Student: Which surface does this minibinder cover on the DUF5655 domain-containing protein from Bullifex porci?

The target is: MNNEQAFFQYREWAEDIYNDLKKKLISSFPVVNIRVQKTQITFSNTRVFGCVSFLKVVKKSETRSPYIVLTLGLPYALSSLRVKAMTEPYPGRWTVHIPIFDSKEIAKELLSWIKEAYLFAESK

The starting binder is: MAEELEDALEQIYYQLYYIAMLGEEGAIATPARKMDEIAKKYGAASEKIQEVKRKFEELKKSGDEEKRMEAIDELQDILQDEEFWEKLASQ

In silico complex, binder last:
Amino acid sequence: MNNEQAFFQYREWAEDIYNDLKKKLISSFPVVNIRVQKTQITFSNTRVFGCVSFLKVVKKSETRSPYIVLTLGLPYALSSLRVKAMTEPYPGRWTVHIPIFDSKEIAKELLSWIKEAYLFAESK
Amino acid sequence: MAEELEDALEQIYYQLYYIAMLGEEGAIATPARKMDEIAKKYGAASEKIQEVKRKFEELKKSGDEEKRMEAIDELQDILQDEEFWEKLASQ
Repeated sequence: MNNEQAFFQYREWAEDIYNDLKKKLISSFPVVNIRVQKTQITFSNTRVFGCVSFLKVVKKSETRSPYIVLTLGLPYALSSLRVKAMTEPYPGRWTVHIPIFDSKEIAKELLSWIKEAYLFAESK
Repeated sequence: MAEELEDALEQIYYQLYYIAMLGEEGAIATPARKMDEIAKKYGAASEKIQEVKRKFEELKKSGDEEKRMEAIDELQDILQDEEFWEKLASQ
């Protein structure tokens, strides 16, 4: 059992969403390094540009389906209802947390945000 | 779990993502201070609290990226242990 399979153990639905995300990242960007940790899977070029986790960003009472969270590092805030948590620990350095309930949500809009995070990480 | 504790843990958790994502070691001071406040209020003697404090000290020393990412991952794992924190808050 590889590290990615272990990360999603007993969460097969999440692994399907993750696998679709991974395929789209690899096909969209020339450098995508993947590191599997206990609490997250990180994506990097020269620096980490995003990660996937089971971070709770939607209250139990407000959601009826499970989700994984994509976290992106961006040079500006996103104005979207999809962003459930967002912080700016330093000026011009934001983290945004986006729940993904279905692989269909990994579409042009999300991929454009990921592209901006990719370029931001590369430029540092 | 007490709302104040849940909010504090959530903020610490989010700040660790920033350090992990953007490599800004200077940002560790804020979440470390929040953790110290939790330890004072809820249980400085707990073995798990002491482990958290040790991991924050490791982060302050500015190890290489690999050690930093490992320490952050271990901290996030402890912060996600809802059963532990609920018991701590109920004391």

Tutor: It covers a sheet and its neighboring loops. Binder helix 1 lies across target V48, C51, L55 and H97, while helix 4 meets a polar edge at target R35, Q37, K38 and T39. All structures and outcomes here are computed, not measured. Each variant is compared with the template, the best design so far.

Student: What does M21Q do in binder helix 1?

Tutor: It underperforms in silico. M21 nestles against target V48, F49, G50, C51 and L72, a largely nonpolar patch that probably suits an amide poorly. The variant has no reliable pose.

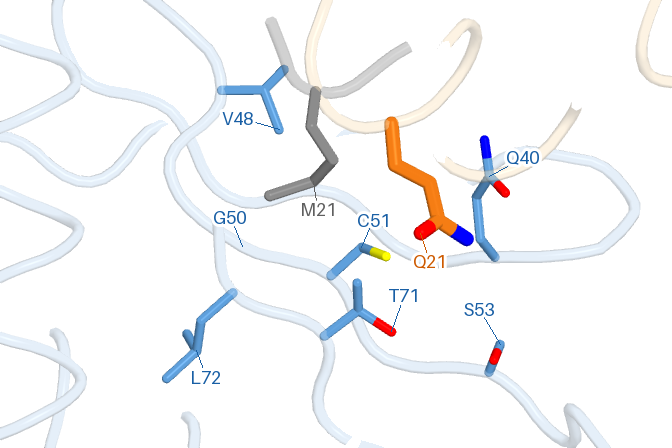
M21Q, with the old side chain gray, the new one orange, and target residues including V48, C51 and L72 blue. The close-ups each come from a single predicted structure, whose polar contacts are dashed; the text counts only contacts that most of the models share.

Student: And E65Q/Q80T in helix 4?

Tutor: Predicted affinity falls sharply. Binder E65 has no lasting target contact, Q80 only grazes target T39, and the variant cannot be placed with confidence, so the contacts leave this unexplained.

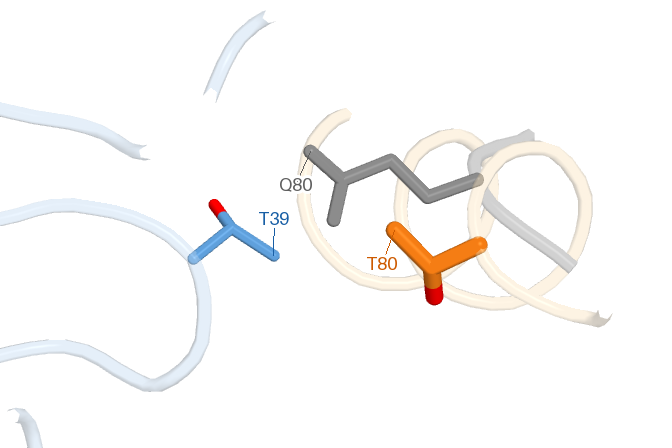
Q80T near target T39, with the variant laid onto the template's pose.

Student: What about M21T?

Tutor: It comes out behind in the prediction, with an uncertain pose. Short, branched threonine probably cannot fill the patch that methionine reaches.

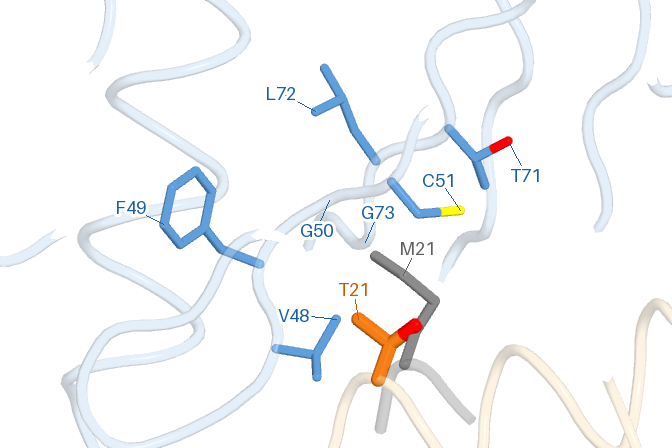
M21T among target V48, F49, C51 and L72.

Student: How does Y17H fare?

Tutor: It is predicted to destabilize the complex. Y17, on helix 1, rests on target C51, L55 and H97 and hydrogen-bonds to S53. Histidine's placement is unresolved, but its smaller, more polar ring may cover the sheet less well.

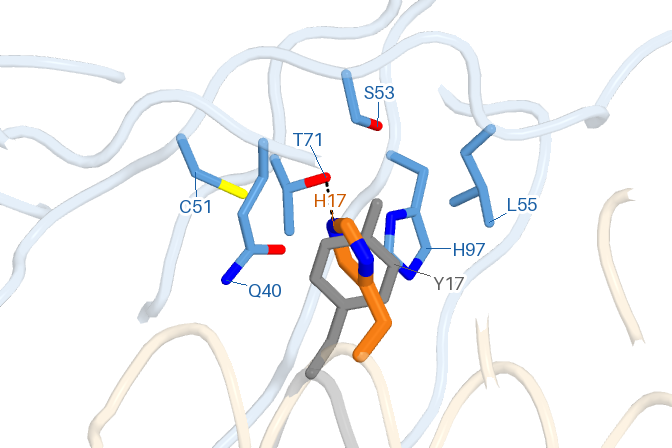
Y17H beside target C51, S53, L55 and H97.

Student: What happens with Y14L/D73L?

Tutor: It underperforms badly in silico, without a dependable pose. Binder Y14 lies against target L55, A85 and H97, while D73 hydrogen-bonds to the target's K38 and T39 backbone and to T39's side chain. Leucine offers neither the broad ring nor those bonds, so either mutation could be responsible.

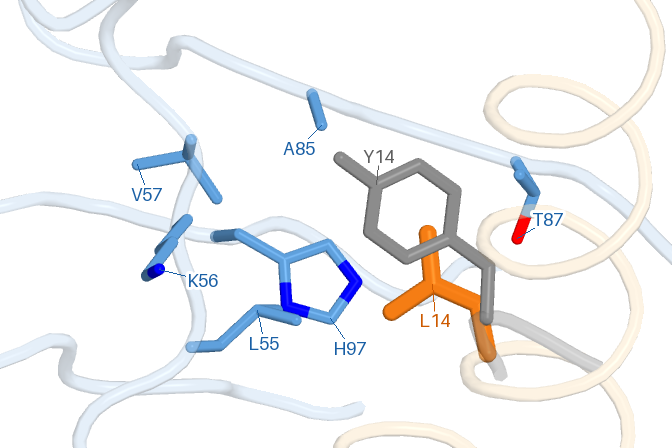
Y14L near target L55, A85 and H97, with the variant laid onto the template's pose.

Student: And M21Y?

Tutor: Predicted affinity drops steeply, and no trustworthy pose emerges. The rigid ring may be too bulky. Taken with glutamine and threonine, this suggests the site prefers a long, flexible, nonpolar side chain.

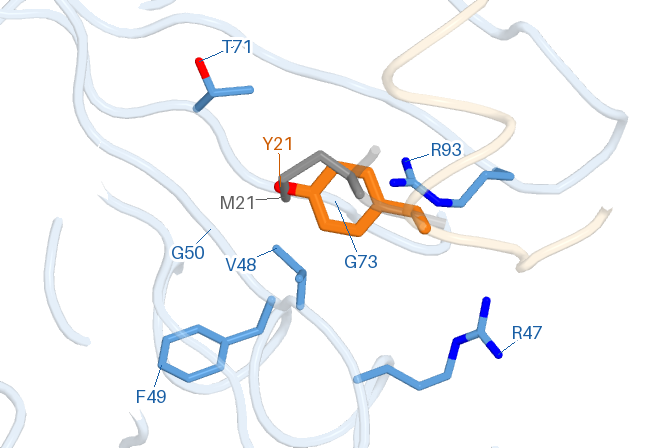
M21Y near target V48, F49, G50 and T71.

Student: What does E66A/D73R do?

Tutor: It comes out far behind in the prediction. Alanine cannot keep binder E66's salt bridge to target R35, and arginine would replace D73's hydrogen-bond acceptors with positive charge near target K38. Both could hurt, though the new arrangement is uncertain.

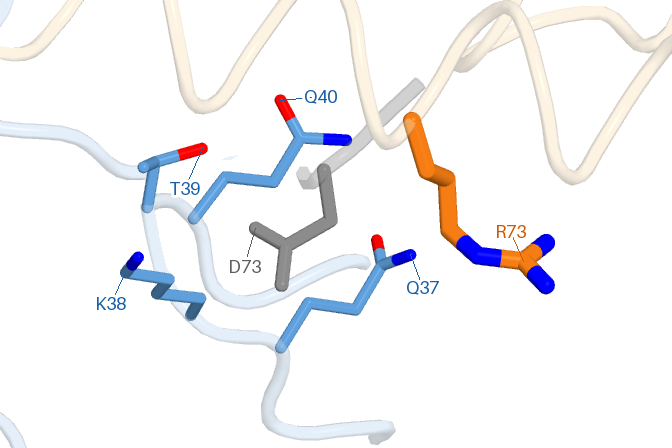
D73R beside target Q37, K38, T39 and Q40.

Student: How about E66D/M69L?

Tutor: It outperforms the template in silico and takes its place. Binder D66 keeps the salt bridge to target R35. L69 retains the backbone hydrogen bond to target Q37 and adds packing against R35 and V48. That packing plausibly helps, but neither mutation is seen alone.

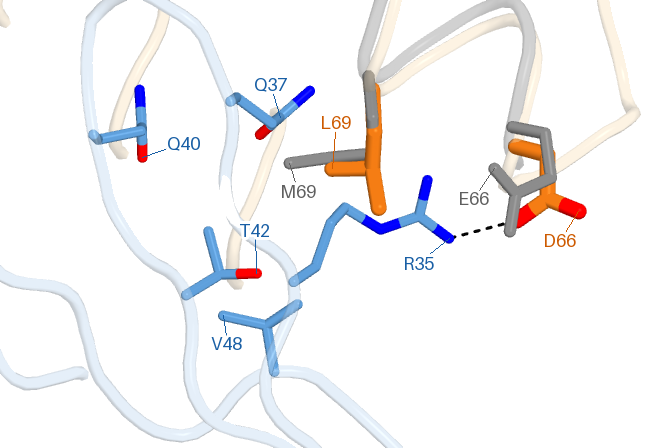
E66D/M69L near target R35, Q37 and V48.

Student: What about Q76L, further along helix 4?

Tutor: Predicted affinity falls. Q76 hydrogen-bonds to target T39 and Q40, which leucine's side chain cannot do. That is a possible cause, with no reliable pose to confirm it.

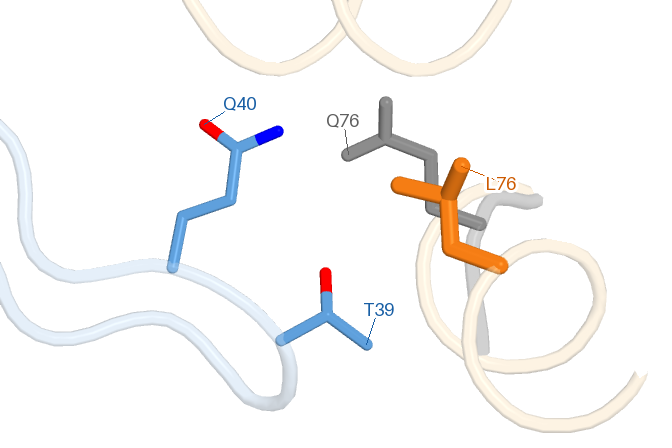
Q76L beside target T39 and Q40.

Student: And D66E/Q76K?

Tutor: This variant underperforms in silico. Binder K76 preserves the bonds to target T39 and Q40, but E66 loses hold of R35. The binder also shifts, gaining contacts with target T87 and P89, while its Y14 leaves target H97 and its Y17 leaves C51. The cost may be spread across the interface.

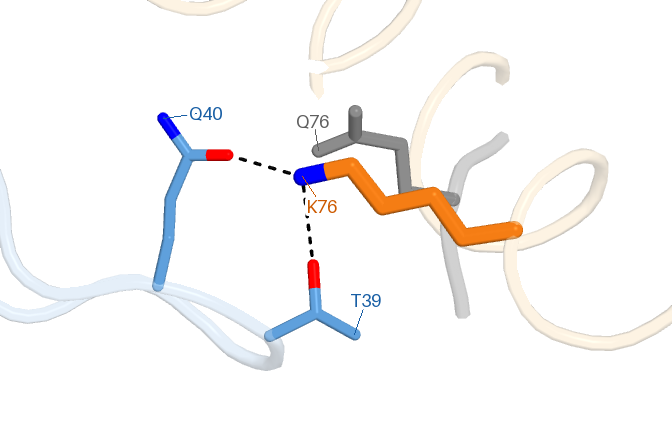
Q76K beside target T39 and Q40.

Student: What does A20M do in helix 1?

Tutor: Predicted affinity rises sharply, making this the new template. Alanine only brushes target V48, whereas methionine settles against Q40, V48 and C51, apparently filling unused space. Binder M21 and L22 also gain backbone hydrogen bonds to target R47 and R93, respectively. Y17 loses its bond to target S53, which therefore seems dispensable.

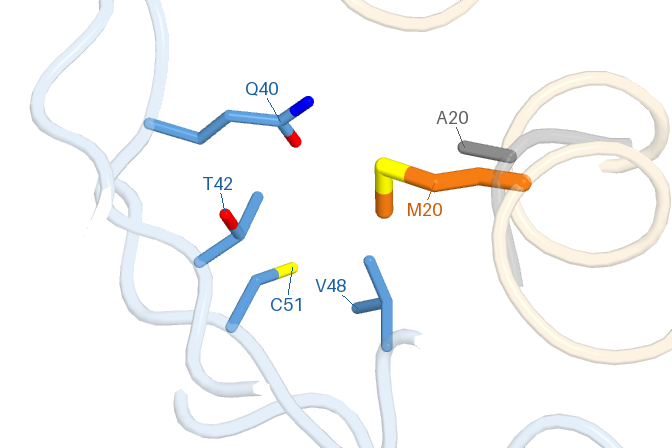
A20M among target Q40, T42, V48 and C51.

Student: How does Q15Y/I49V fare?

Tutor: It comes out ahead in the prediction, and both mutations carry forward. Binder Q15 has no steady partner, but Y15 lies against target P89, and aromatic rings often pair well with proline. Binder Y14 also gains contact with target L55, and M20 with T42. Position 49, in helix 3, makes no lasting target contact either way, so Y15 is the likelier contributor, though it is not isolated.

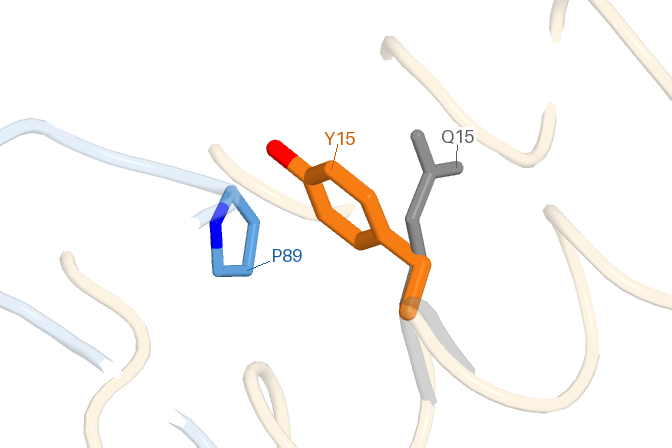
Q15Y beside target P89.

Student: And L22F/S90A?

Tutor: Predicted affinity is essentially unchanged, so the template stays. Like leucine, binder F22 touches target G73, R93 and F120, and it also reaches W94, T95 and K124. However, the backbone bonds to target R47 and R93 disappear, along with some of binder M20's packing, so gains and losses may cancel. Position 90, in binder helix 5, stays out of steady contact.

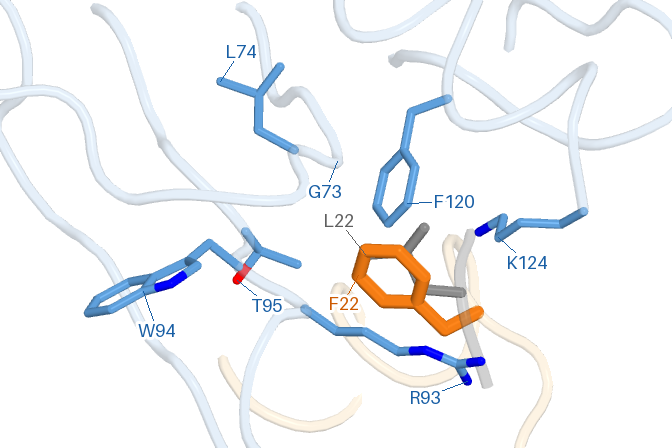
L22F near target G73, R93, W94 and F120.

Student: What happens with Y17K/E24D?

Tutor: It is predicted to destabilize the complex greatly. In the template, Y17 spans target C51, L55, T71, T95 and H97, and loop residue E24 forms a salt bridge with target R93. Removing the ring or shortening the acid could each matter, but the variant's pose is unresolved.

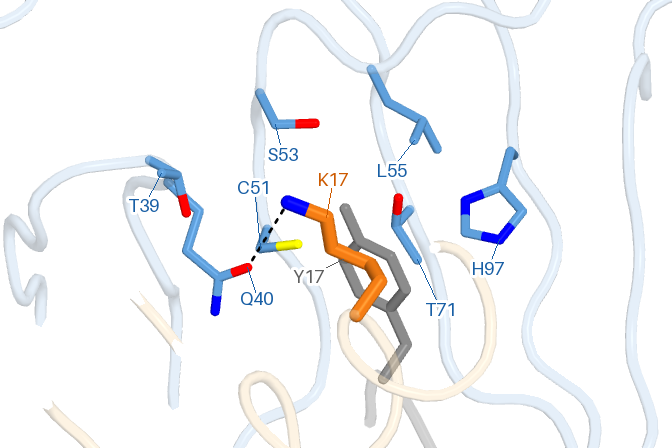
Y17K near target C51, L55, T71 and H97.

Student: What about Y17K/L88A?

Tutor: It comes out far behind in the prediction. Binder K17 keeps target L55 and H97 but gives up C51, T71 and T95, and binder Y14 slips off L55. Position 88 has no steady target contact before or after, so the missing ring is the likelier cause, although L88A might disturb helix 5.

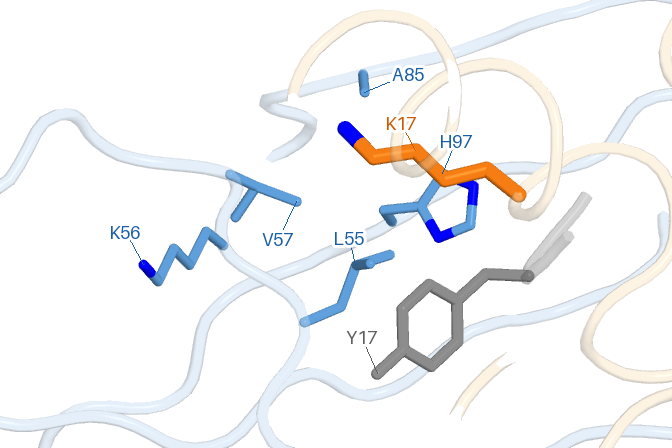
Y17K near target L55 and H97, with the old binder laid onto the new pose.

Student: And Y17K/L22F?

Tutor: It underperforms heavily in silico. In a shifted pose, binder K17 hydrogen-bonds to target Q40 but packs only against L55 and H97, while F22 merely skims the surface. Since L22F appears tolerated alongside S90A, and every Y17K variant fares much worse, the evidence points toward lysine covering the sheet poorly.

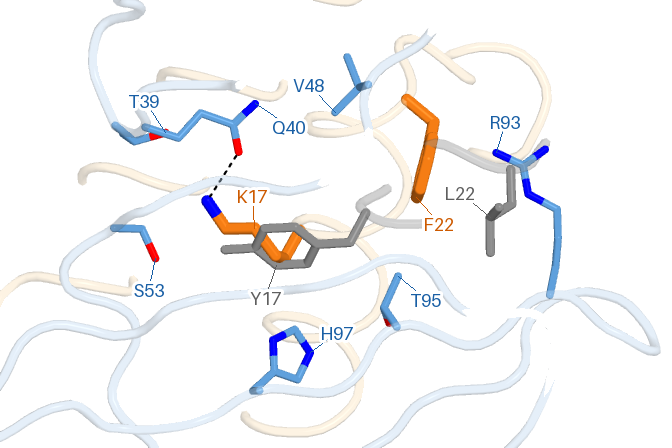
Y17K/L22F near target Q40, R93, T95 and H97.

Student: Which design is best overall?

Tutor: The one carrying Q15Y/A20M/I49V/E66D/M69L, which comes out far ahead of the start in the prediction.

Its sequence is: MAEELEDALEQIYYYLYYIMMLGEEGAIATPARKMDEIAKKYGAASEKVQEVKRKFEELKKSGDEDKRLEAIDELQDILQDEEFWEKLASQ

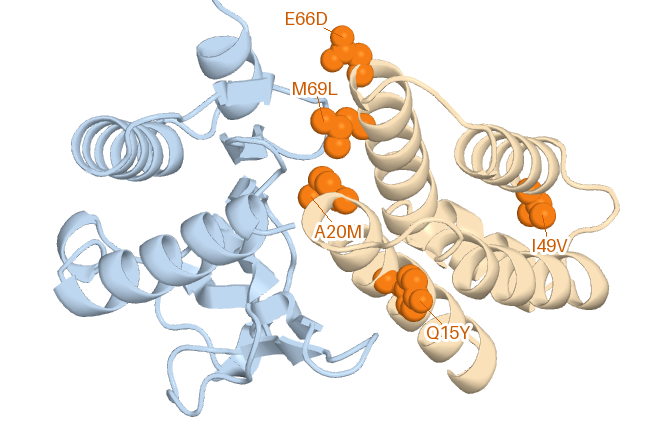
The final complex, with the target pale blue, the binder pale orange, and side chains that differ from the start as orange spheres.

Student: So what does this target want from a binder?

Tutor: The predictions favor broad nonpolar coverage of the sheet by helix 1: tyrosine at 17, flexible methionines at 20 and 21 around target V48 and C51, and probably aromatic rings at 14 and 15, against target L55 and P89. Leucine suffices at 22. On helix 4, they favor aspartate at 66 with leucine at 69 near target R35, and the hydrogen-bonding D73 and Q76 facing the target loop around T39.

They disfavor polar or bulky aromatic replacements at binder position 21, histidine or lysine at 17, and leucine at 76. Replacing D73 also looks risky, though that evidence comes from paired mutations, and E65Q/Q80T warns that even positions with little target contact may not be free to change.